The binder covers a mostly helical surface of the bacterial UPF0102 protein HKL90_10970, where alanines, leucines and phenylalanines form a hydrophobic patch bordered by charged side chains. The binder is a nanobody (VHH), and residues are numbered sequentially along each chain, not by an antibody scheme. All structures and effects on binding are computed rather than measured, and may be mistaken.

Target sequence: MRRASPHLRAGRGTPEGGRVSERAETGRRAEDLAAAFLAAKGFEIVERNFRAKAGEIDVVARDGDEMVFVEVRARSGRGYGGAAASVDAGKRRRVIRAARVWLAARGWEGPCRFDVVAFDAGRLEHIPAAFTADA

Starting nanobody: QVQLVESGGGLVQAGGSLRLSCAASGFISESMVFYWYRQAPGKEREWVAAILEVFDVTRYADSVKGRFTISRDNAKNTVYLQMNSLKPEDTAVYYCNVVPFPSRSGLYNYWGQGTQVTVSA

In silico complex, binder last:
């Protein structure tokens, strides 16, 4: 993803492009809002959209001396059950695997945890320590 | 792409009040976090307050909690810092700062030029 300007141009001007761009923009908006929320709460945003073969991490943030791996969830047209519902086991596994790659690559030796930031009906819920890593 | 202009600083006696304004122009979004920082002579710049209005998040440094209030007027794209019960140790240049959080981009910071607050004993 390039600098801030490119994604703000998406979805401009056309109904069909708007629909596809609107869905993509909704996902970016949720991640942007999650990062802003954590930053306003005093977290340091360390990295976003980390990708590895094993999985992906939406936001990596620091809460004091703790590294926090954040999964962002939003209603994106599938809207059944709350966005705060448990992250399924497969997704948890992919996030955990990506976190291990991140830790090895960045050399973090301090404590870490996995949080969820969920958006549902315009409301945000931050769920600290939503799940734990396999040892 | 974001320009910030601070105003409202000045000289005030201890126990007095001032209201700082930060007028923002350019690209503005709901995912922007606005901050106030200050820098006293010979000291490092320190964080004072933060606001993310869309979720009613405000946060304050311990040294100003209960005396300072951050607020935002979205219609005017202006952020305020109401400073009450001012002390000489509040003397500093106050800076407005905004951090937009676009996905997959690096973090950008935009700063104003600052406004001087001087609190006399």
């Amino acid at each position: 993803m390039r600098r801030a300007s490119p994604h703000l141009r998406a979805g401009r001007g056309t109904p069909e492009g708007g629909r596809v761009s609107e869905r993509a923009e909704t996902g970016r908006r949720a991640e942007d809002l999650a990062a802003a929320f954590l930053a306003a709460k005093g977290f340091e945003i360390v990295e976003r959209n980390f990708r590895a073969k094993a999985g992906e991490i939406d936001v990596v943030a620091r809460d004091g001396d703790e590294m926090v791996f954040v999964e962002v969830r939003a209603r994106s047209g599938r809207g059944y059950g709350g966005a705060a519902a448990s992250v399924d086991a497969g997704k948890r596994r992919r996030v955990i695997r990506a976190a291990r790659v991140w830790l090895a690559a960045r050399g973090w030796e301090g404590p870490c945890r996995f949080d969820v930031v969920a958006f549902d009906a315009g409301r945000l819920e931050h769920i600290p320590a939503a799940f734990t890593a396999d040892a | 792409q974001v320009q910030l202009v601070e105003s409202g600083g000045g000289l005030v006696q201890a126990g007095g009040s001032l209201r700082l304004s930060c007028a923002a122009s350019g690209f503005i979004s709901e995912s922007m976090v606005f901050y106030w920082y200050r820098q006293a002579p010979g000291k490092e710049r320190e964080w004072v307050a933060a606001i993310l209005e869309v979720f009613d998040v405000t946060r304050y440094a311990d040294s100003v909690k209960g005396r300072f209030t951050i607020s935002r007027d979205n219609a005017k794209n202006t952020v305020y810092l109401q400073m009450n019960s001012l002390k000489p140790e509040d003397t500093a240049v106050y800076y407005c700062n905004v951090v937009p959080f676009p996905s997959r981009s690096g973090l950008y910071n935009y700063w104003g030029q600052g406004t001087q607050v001087t609190v006399s004993a």

In the starting model, Leu52, Phe55 and Val57 of the binder's CDR2 gather around target Phe37, while binder Arg59 hydrogen-bonds to the backbone of target Ala40 and Lys41. In CDR1, Glu30 forms a salt bridge with target Arg29, and Val33 rests on target Ala36 and Ala40. In CDR3, Phe101 lies across target Ala35, Ala36, Ala39 and Ile45, and Arg104 sits by target Asn49 and Arg51. Each design is made from, and compared with, the current lead, initially this nanobody. All changes are to the binder.

The first design changes tyrosine 108 to leucine in CDR3 and is predicted to bind far worse. Tyr108 has no consistent contact with the target, yet with leucine the nanobody cannot be placed reliably. Contacts do not explain this, though the ring may support the loop's shape. Tyrosine stays.

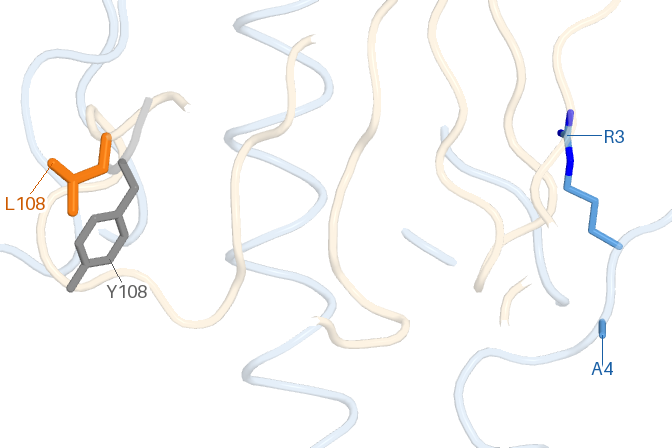
Tyrosine 108 to leucine, with the old side chain in gray, the new one in orange and target Arg3 and Ala4 in blue. Dashes in these pictures mark polar contacts in a single prediction; the description keeps to bonds found in a majority of the models.

With serine 103 changed to glycine in CDR3, predicted affinity rises. Ser103 lies against target Arg28 and makes a backbone hydrogen bond to target Asp32, whereas Gly103 only grazes target Ile45 and Arg48. The nanobody shifts, and its Pro102 settles onto target Ala35, Ala36 and Ala39. In exchange, binder Ser31, Phe55 and Phe101 lose contact with target Leu33, Phe119 and Ala35, respectively. Glycine's backbone freedom probably lets the loop seat the proline ring against these small side chains. This design becomes the current lead.

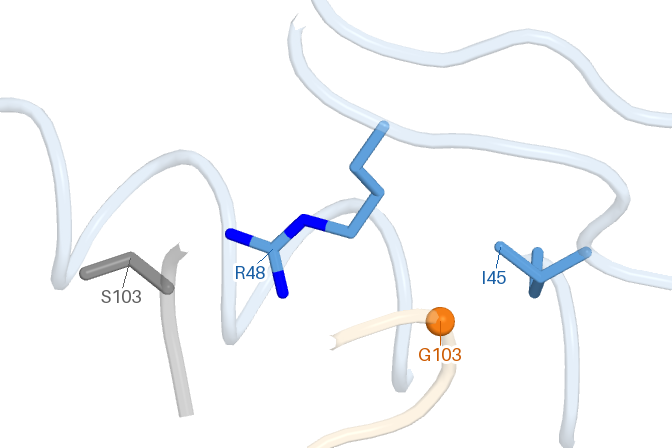
Serine 103 to glycine near target Ile45 and Arg48, with the old binder laid onto the new pose.

Changing arginine 59 to lysine in CDR2 is predicted to be tolerated, leaving binding about the same. Lysine still touches target Lys41 and Gly42 but lacks arginine's hydrogen bonds to the target backbone. As the pose adjusts, binder Phe55 trades target Phe37 for Phe119. A long, positive side chain thus seems sufficient at this end of the helix. The current lead keeps Arg59.

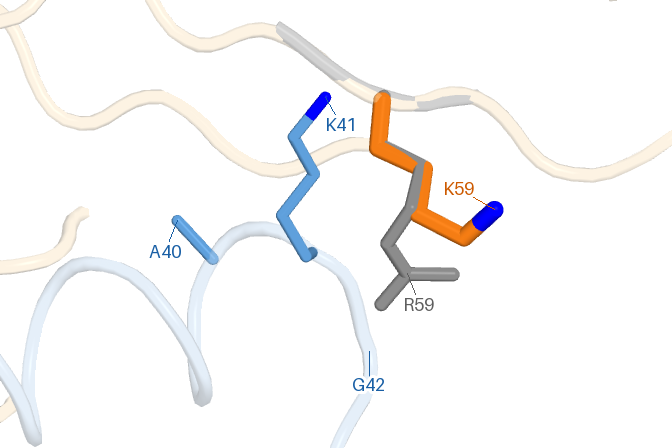
Arginine 59 to lysine near target Ala40, Lys41 and Gly42, with the old binder laid onto the new pose.

Arginine 59 to tyrosine, together with arginine 104 to tryptophan in CDR3, gives a large predicted loss. Tyr59 meets target Ala40 and Lys41 without hydrogen-bonding to their backbone. In the current lead, binder Arg104 forms a salt bridge with target Asp32 and leans on target Arg28, while Trp104 merely brushes target Arg48. The pose moves, and despite some new contacts elsewhere, binder Leu52 and Val57 leave target Ala40. Either change could be responsible, and neither is kept.

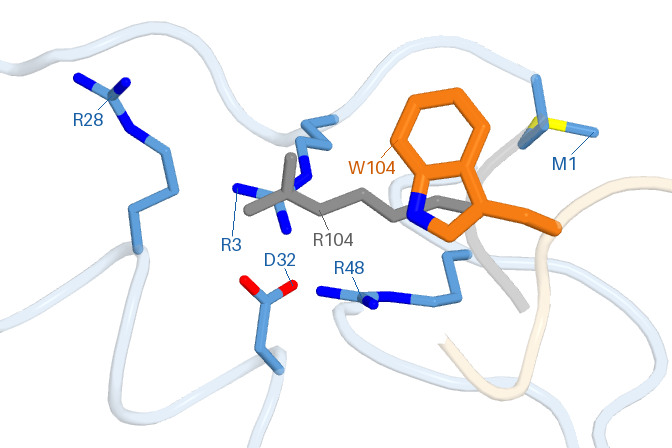
Arginine 104 to tryptophan, shown with target residues including Arg28, Asp32 and Arg48.

The change of leucine 52 to tyrosine in CDR2 makes the modelled interaction much weaker. Leu52 fits against target Ala36, Phe37 and Ala40 in the middle of the patch, and the tyrosine variant yields no dependable complex. Alanines let the binder approach the helix closely, which may leave too little room for a larger ring with a polar tip. Leucine remains.

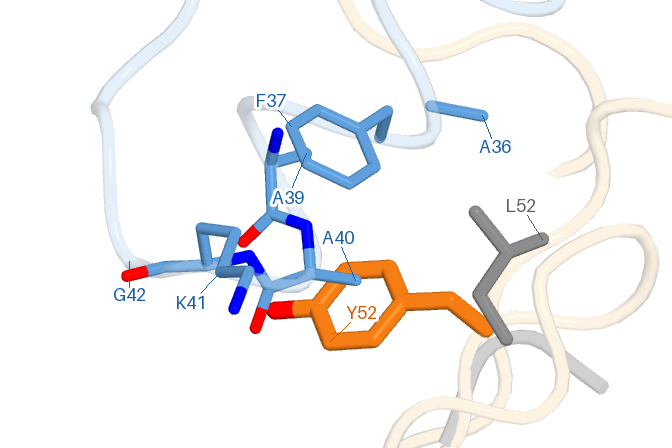
Leucine 52 to tyrosine near target Ala36, Phe37 and Ala40, with the variant laid onto the earlier pose.

A design combining glutamate 30 to aspartate and tyrosine 35 to leucine, both in CDR1, is predicted to bind far worse. Asp30 preserves the salt bridge to target Arg29 but, being shorter, no longer reaches target Leu33. Tyr35 lightly touches target Ala39 and Ala40, whereas Leu35 meets target Pro6 in an altered pose. The two effects cannot be separated, and both changes are dropped.

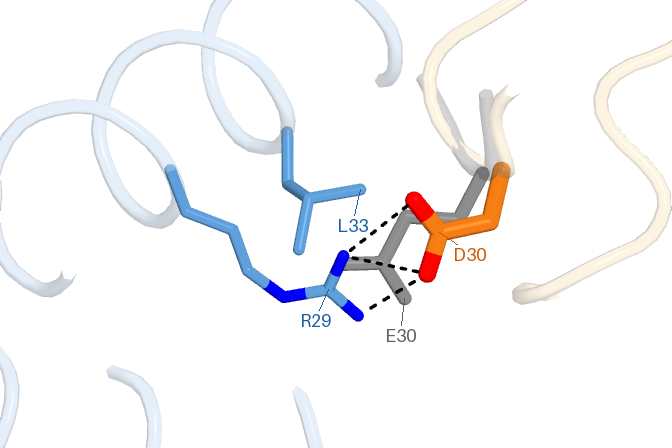
Glutamate 30 to aspartate near target Arg29 and Leu33, with the old binder laid onto the new pose.

On its own, tyrosine 35 to phenylalanine is predicted to be severely damaging. Only a hydroxyl is removed from a residue at the fringe of target Ala39 and Ala40, yet the binding mode becomes uncertain. So marginal a contact hardly explains the result; the hydroxyl may help organize the nanobody's binding face. Tyr35 is retained.

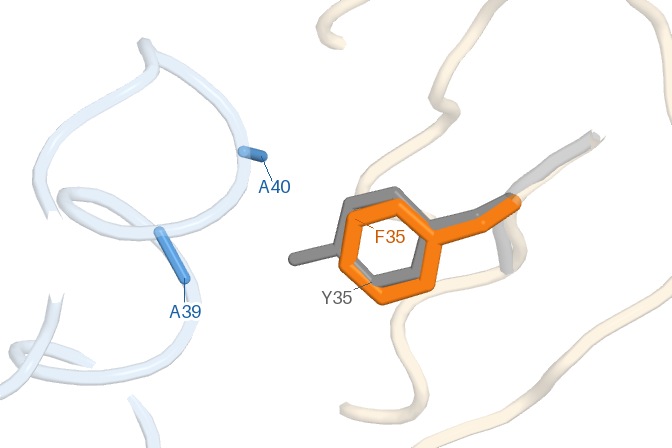
Tyrosine 35 to phenylalanine near target Ala39 and Ala40, with the variant laid onto the earlier pose.

When phenylalanine 101 is changed to tyrosine and serine 105 to threonine, both in CDR3, the modelled interaction gets stronger. Tyr101 rests on target Asp32, as Phe101 does in the current lead, and neither residue at 105 holds a contact. Binder Glu30 also gains packing against target Arg29. Tyrosine may suit the polar surroundings, or the branched threonine may steady the loop, but neither can be credited alone. Both join Gly103 in the new current lead.

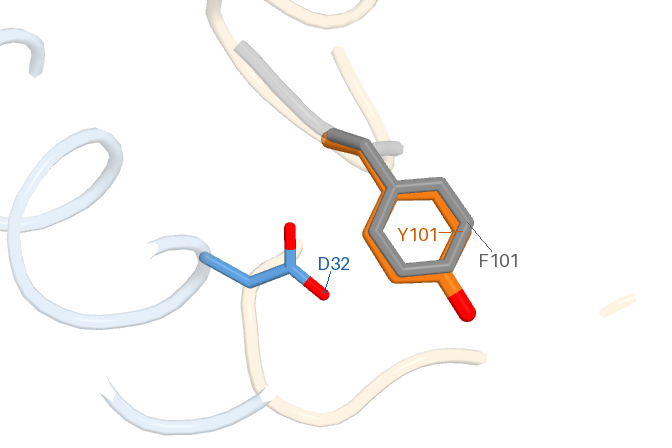
Phenylalanine 101 to tyrosine beside target Asp32.

Aspartate 56 to glycine in CDR2, paired with arginine 104 to serine, brings a predicted loss. Position 56 makes no lasting contact before or after. Ser104 gives up the salt bridge to target Asp32 and the packing on target Arg28, and only skims target Arg48. The pose shifts, and binder Glu30 loses its packing on target Arg29. The pair is not carried forward.

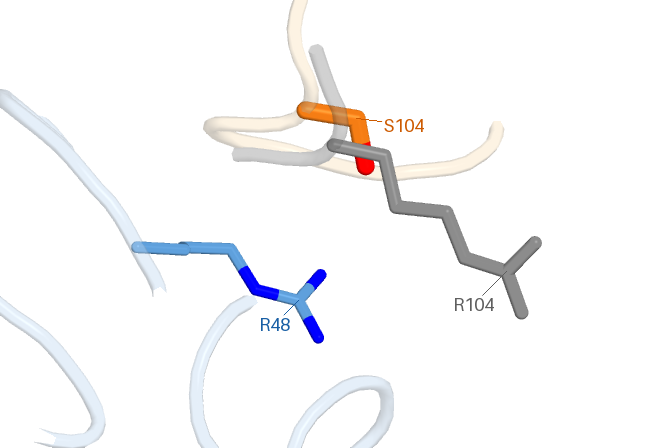
Arginine 104 to serine near target Arg48, with the old binder laid onto the new pose.

With serine 31 to alanine in CDR1 alongside arginine 104 to serine, predicted affinity falls. Ala31 lies against target Asp32 just as Ser31 does, so that contact needs no hydroxyl. Ser104 again forfeits the salt bridge, which points to the shared change as the likely cause. The current lead stands.

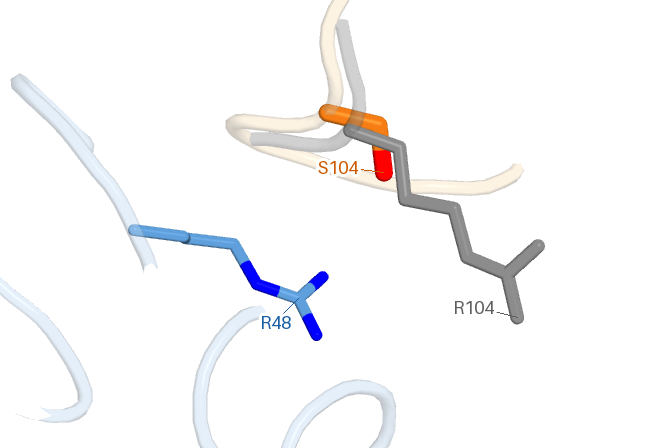
Arginine 104 to serine and target Arg48, with the old binder superimposed on the new pose.

Arginine 104 to serine alone is predicted to bind worse. The same contacts disappear, so this change is enough to account for the losses in the two preceding designs. Although binder Arg104 lies close to the like charges of target Arg28 and Arg48, its packing and its pairing with target Asp32 apparently outweigh the repulsion. Arginine is kept.

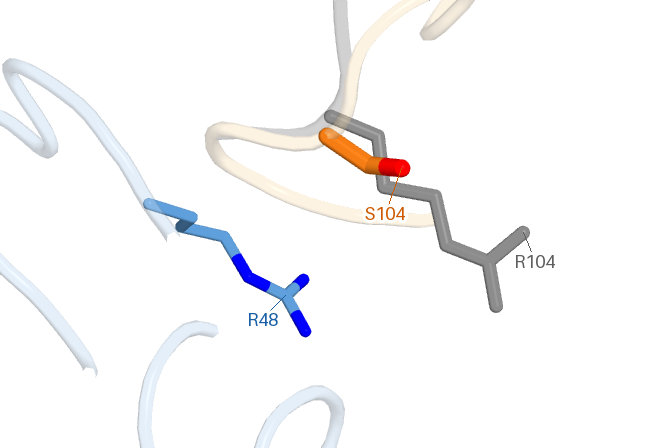
The single change of arginine 104 to serine near target Arg48, with the old binder laid onto the new pose.

Changing proline 102 to arginine in CDR3 produces a large predicted loss. Pro102 covers target Ala35, Ala36 and Ala39 and makes a backbone hydrogen bond to target Arg48, whereas Arg102 finds no stable partner. The nanobody moves, and the bridge from its Arg104 to target Asp32 breaks. A flexible, charged side chain probably neither matches the alanine surface nor holds the loop as proline does. Proline stays.

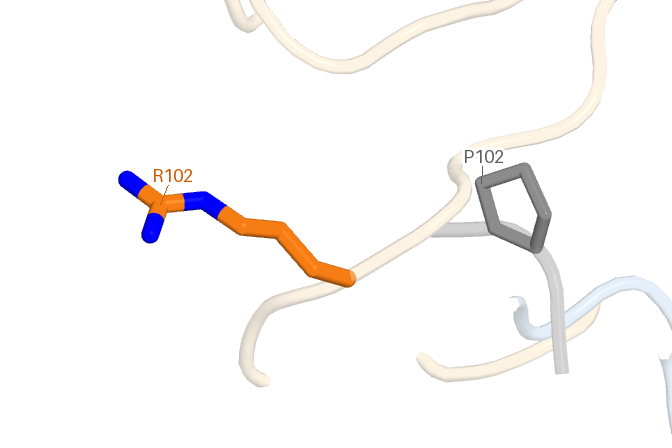
Proline 102 to arginine, with the old binder laid onto the new pose and no target residue close enough to draw.

Methionine 32 to glycine in CDR1 and threonine 58 to isoleucine in CDR2 are together predicted to be highly damaging. Neither original residue engages the target steadily, and the variant has no trustworthy placement, so contacts offer no explanation. Both sit between binder residues that do touch the target, and either change might disturb how those are presented. Neither is adopted.

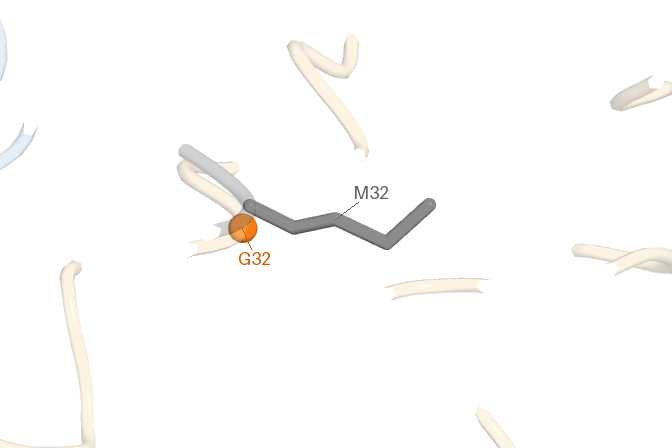
Methionine 32 to glycine, with no target residue near enough to show.

After a change of asparagine 109 to aspartate in CDR3, predicted affinity is essentially unchanged. The pose shifts, but neither side chain maintains contact with the target, so the added negative charge seems to have nothing there to act on. The current lead keeps Asn109.

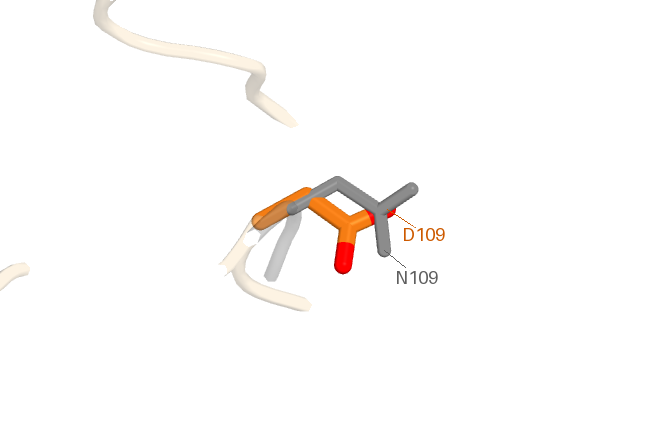
Asparagine 109 to aspartate, with no target residue within drawing range.

With valine 99 changed to lysine in CDR3, predicted affinity falls sharply. Neither residue has a persistent target contact, and the loss of packing between binder Glu30 and target Arg29 seems too small to explain the result. A long, charged side chain may disrupt the base of the loop where a compact, nonpolar one fits. Valine remains.

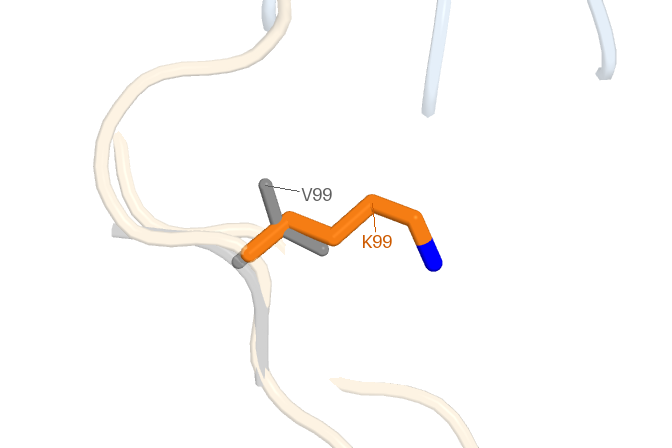
Valine 99 to lysine, with the old binder laid onto the new pose and no target residue close enough to draw.

A design carrying valine 54 to glutamine in CDR2 and glycine 103 to arginine is predicted to bind far worse. Val54 only brushes target Leu33, as Gly103 does target Ile45 and Arg48, and the variant cannot be positioned with confidence. Arginine could restrict the loop or repel target Arg48, and glutamine adds polarity beside a leucine, but their shares are unresolved. Both changes are discarded.

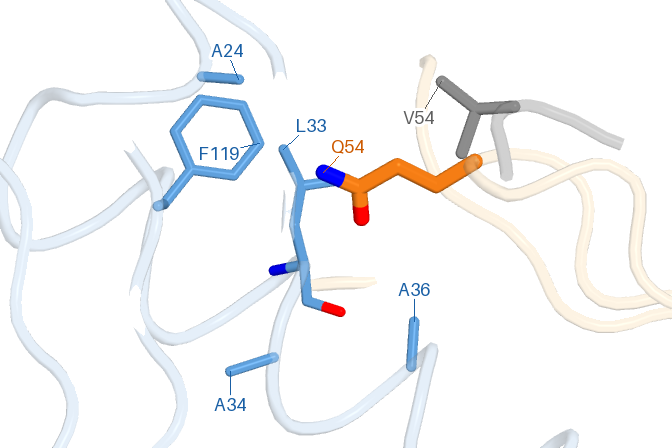
Valine 54 to glutamine near target Leu33, Ala36 and Phe119, with the variant laid onto the earlier pose.

The best design overall carries phenylalanine 101 to tyrosine, serine 103 to glycine and serine 105 to threonine, and is predicted to bind far better than the starting nanobody, with a confidently modelled interface.

Final nanobody: QVQLVESGGGLVQAGGSLRLSCAASGFISESMVFYWYRQAPGKEREWVAAILEVFDVTRYADSVKGRFTISRDNAKNTVYLQMNSLKPEDTAVYYCNVVPYPGRTGLYNYWGQGTQVTVSA

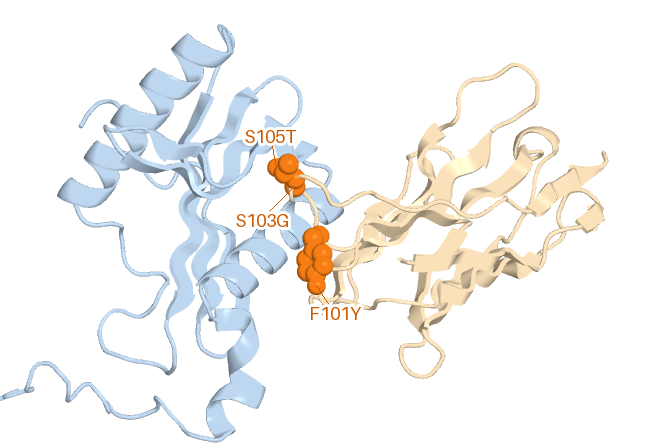
The whole final complex, with the target in pale blue, the binder in pale orange and the side chains that differ from the start as orange spheres.

For this target, the predictions favor a close hydrophobic fit along the helix. Binder Val33, Leu52, Phe55 and Val57 cover the surface around target Leu33, Ala36, Phe37 and Ala40, and binder Pro102 caps target Ala35, Ala36 and Ala39. CDR3 fares best with glycine at 103 and with Tyr101 and Thr105 as a pair. At the rim, the predictions favor long, charged side chains: glutamate at 30 facing target Arg29, arginine at 104 facing target Asp32, and arginine or lysine at 59 over target Lys41 and Gly42.

They disfavor a bulky tyrosine at binder position 52, arginine in place of Pro102, and a short serine at 104. They also favor keeping binder Tyr35, Val99 and Tyr108, which have little or no contact with the target, yet where the single changes tried each bring a large predicted loss.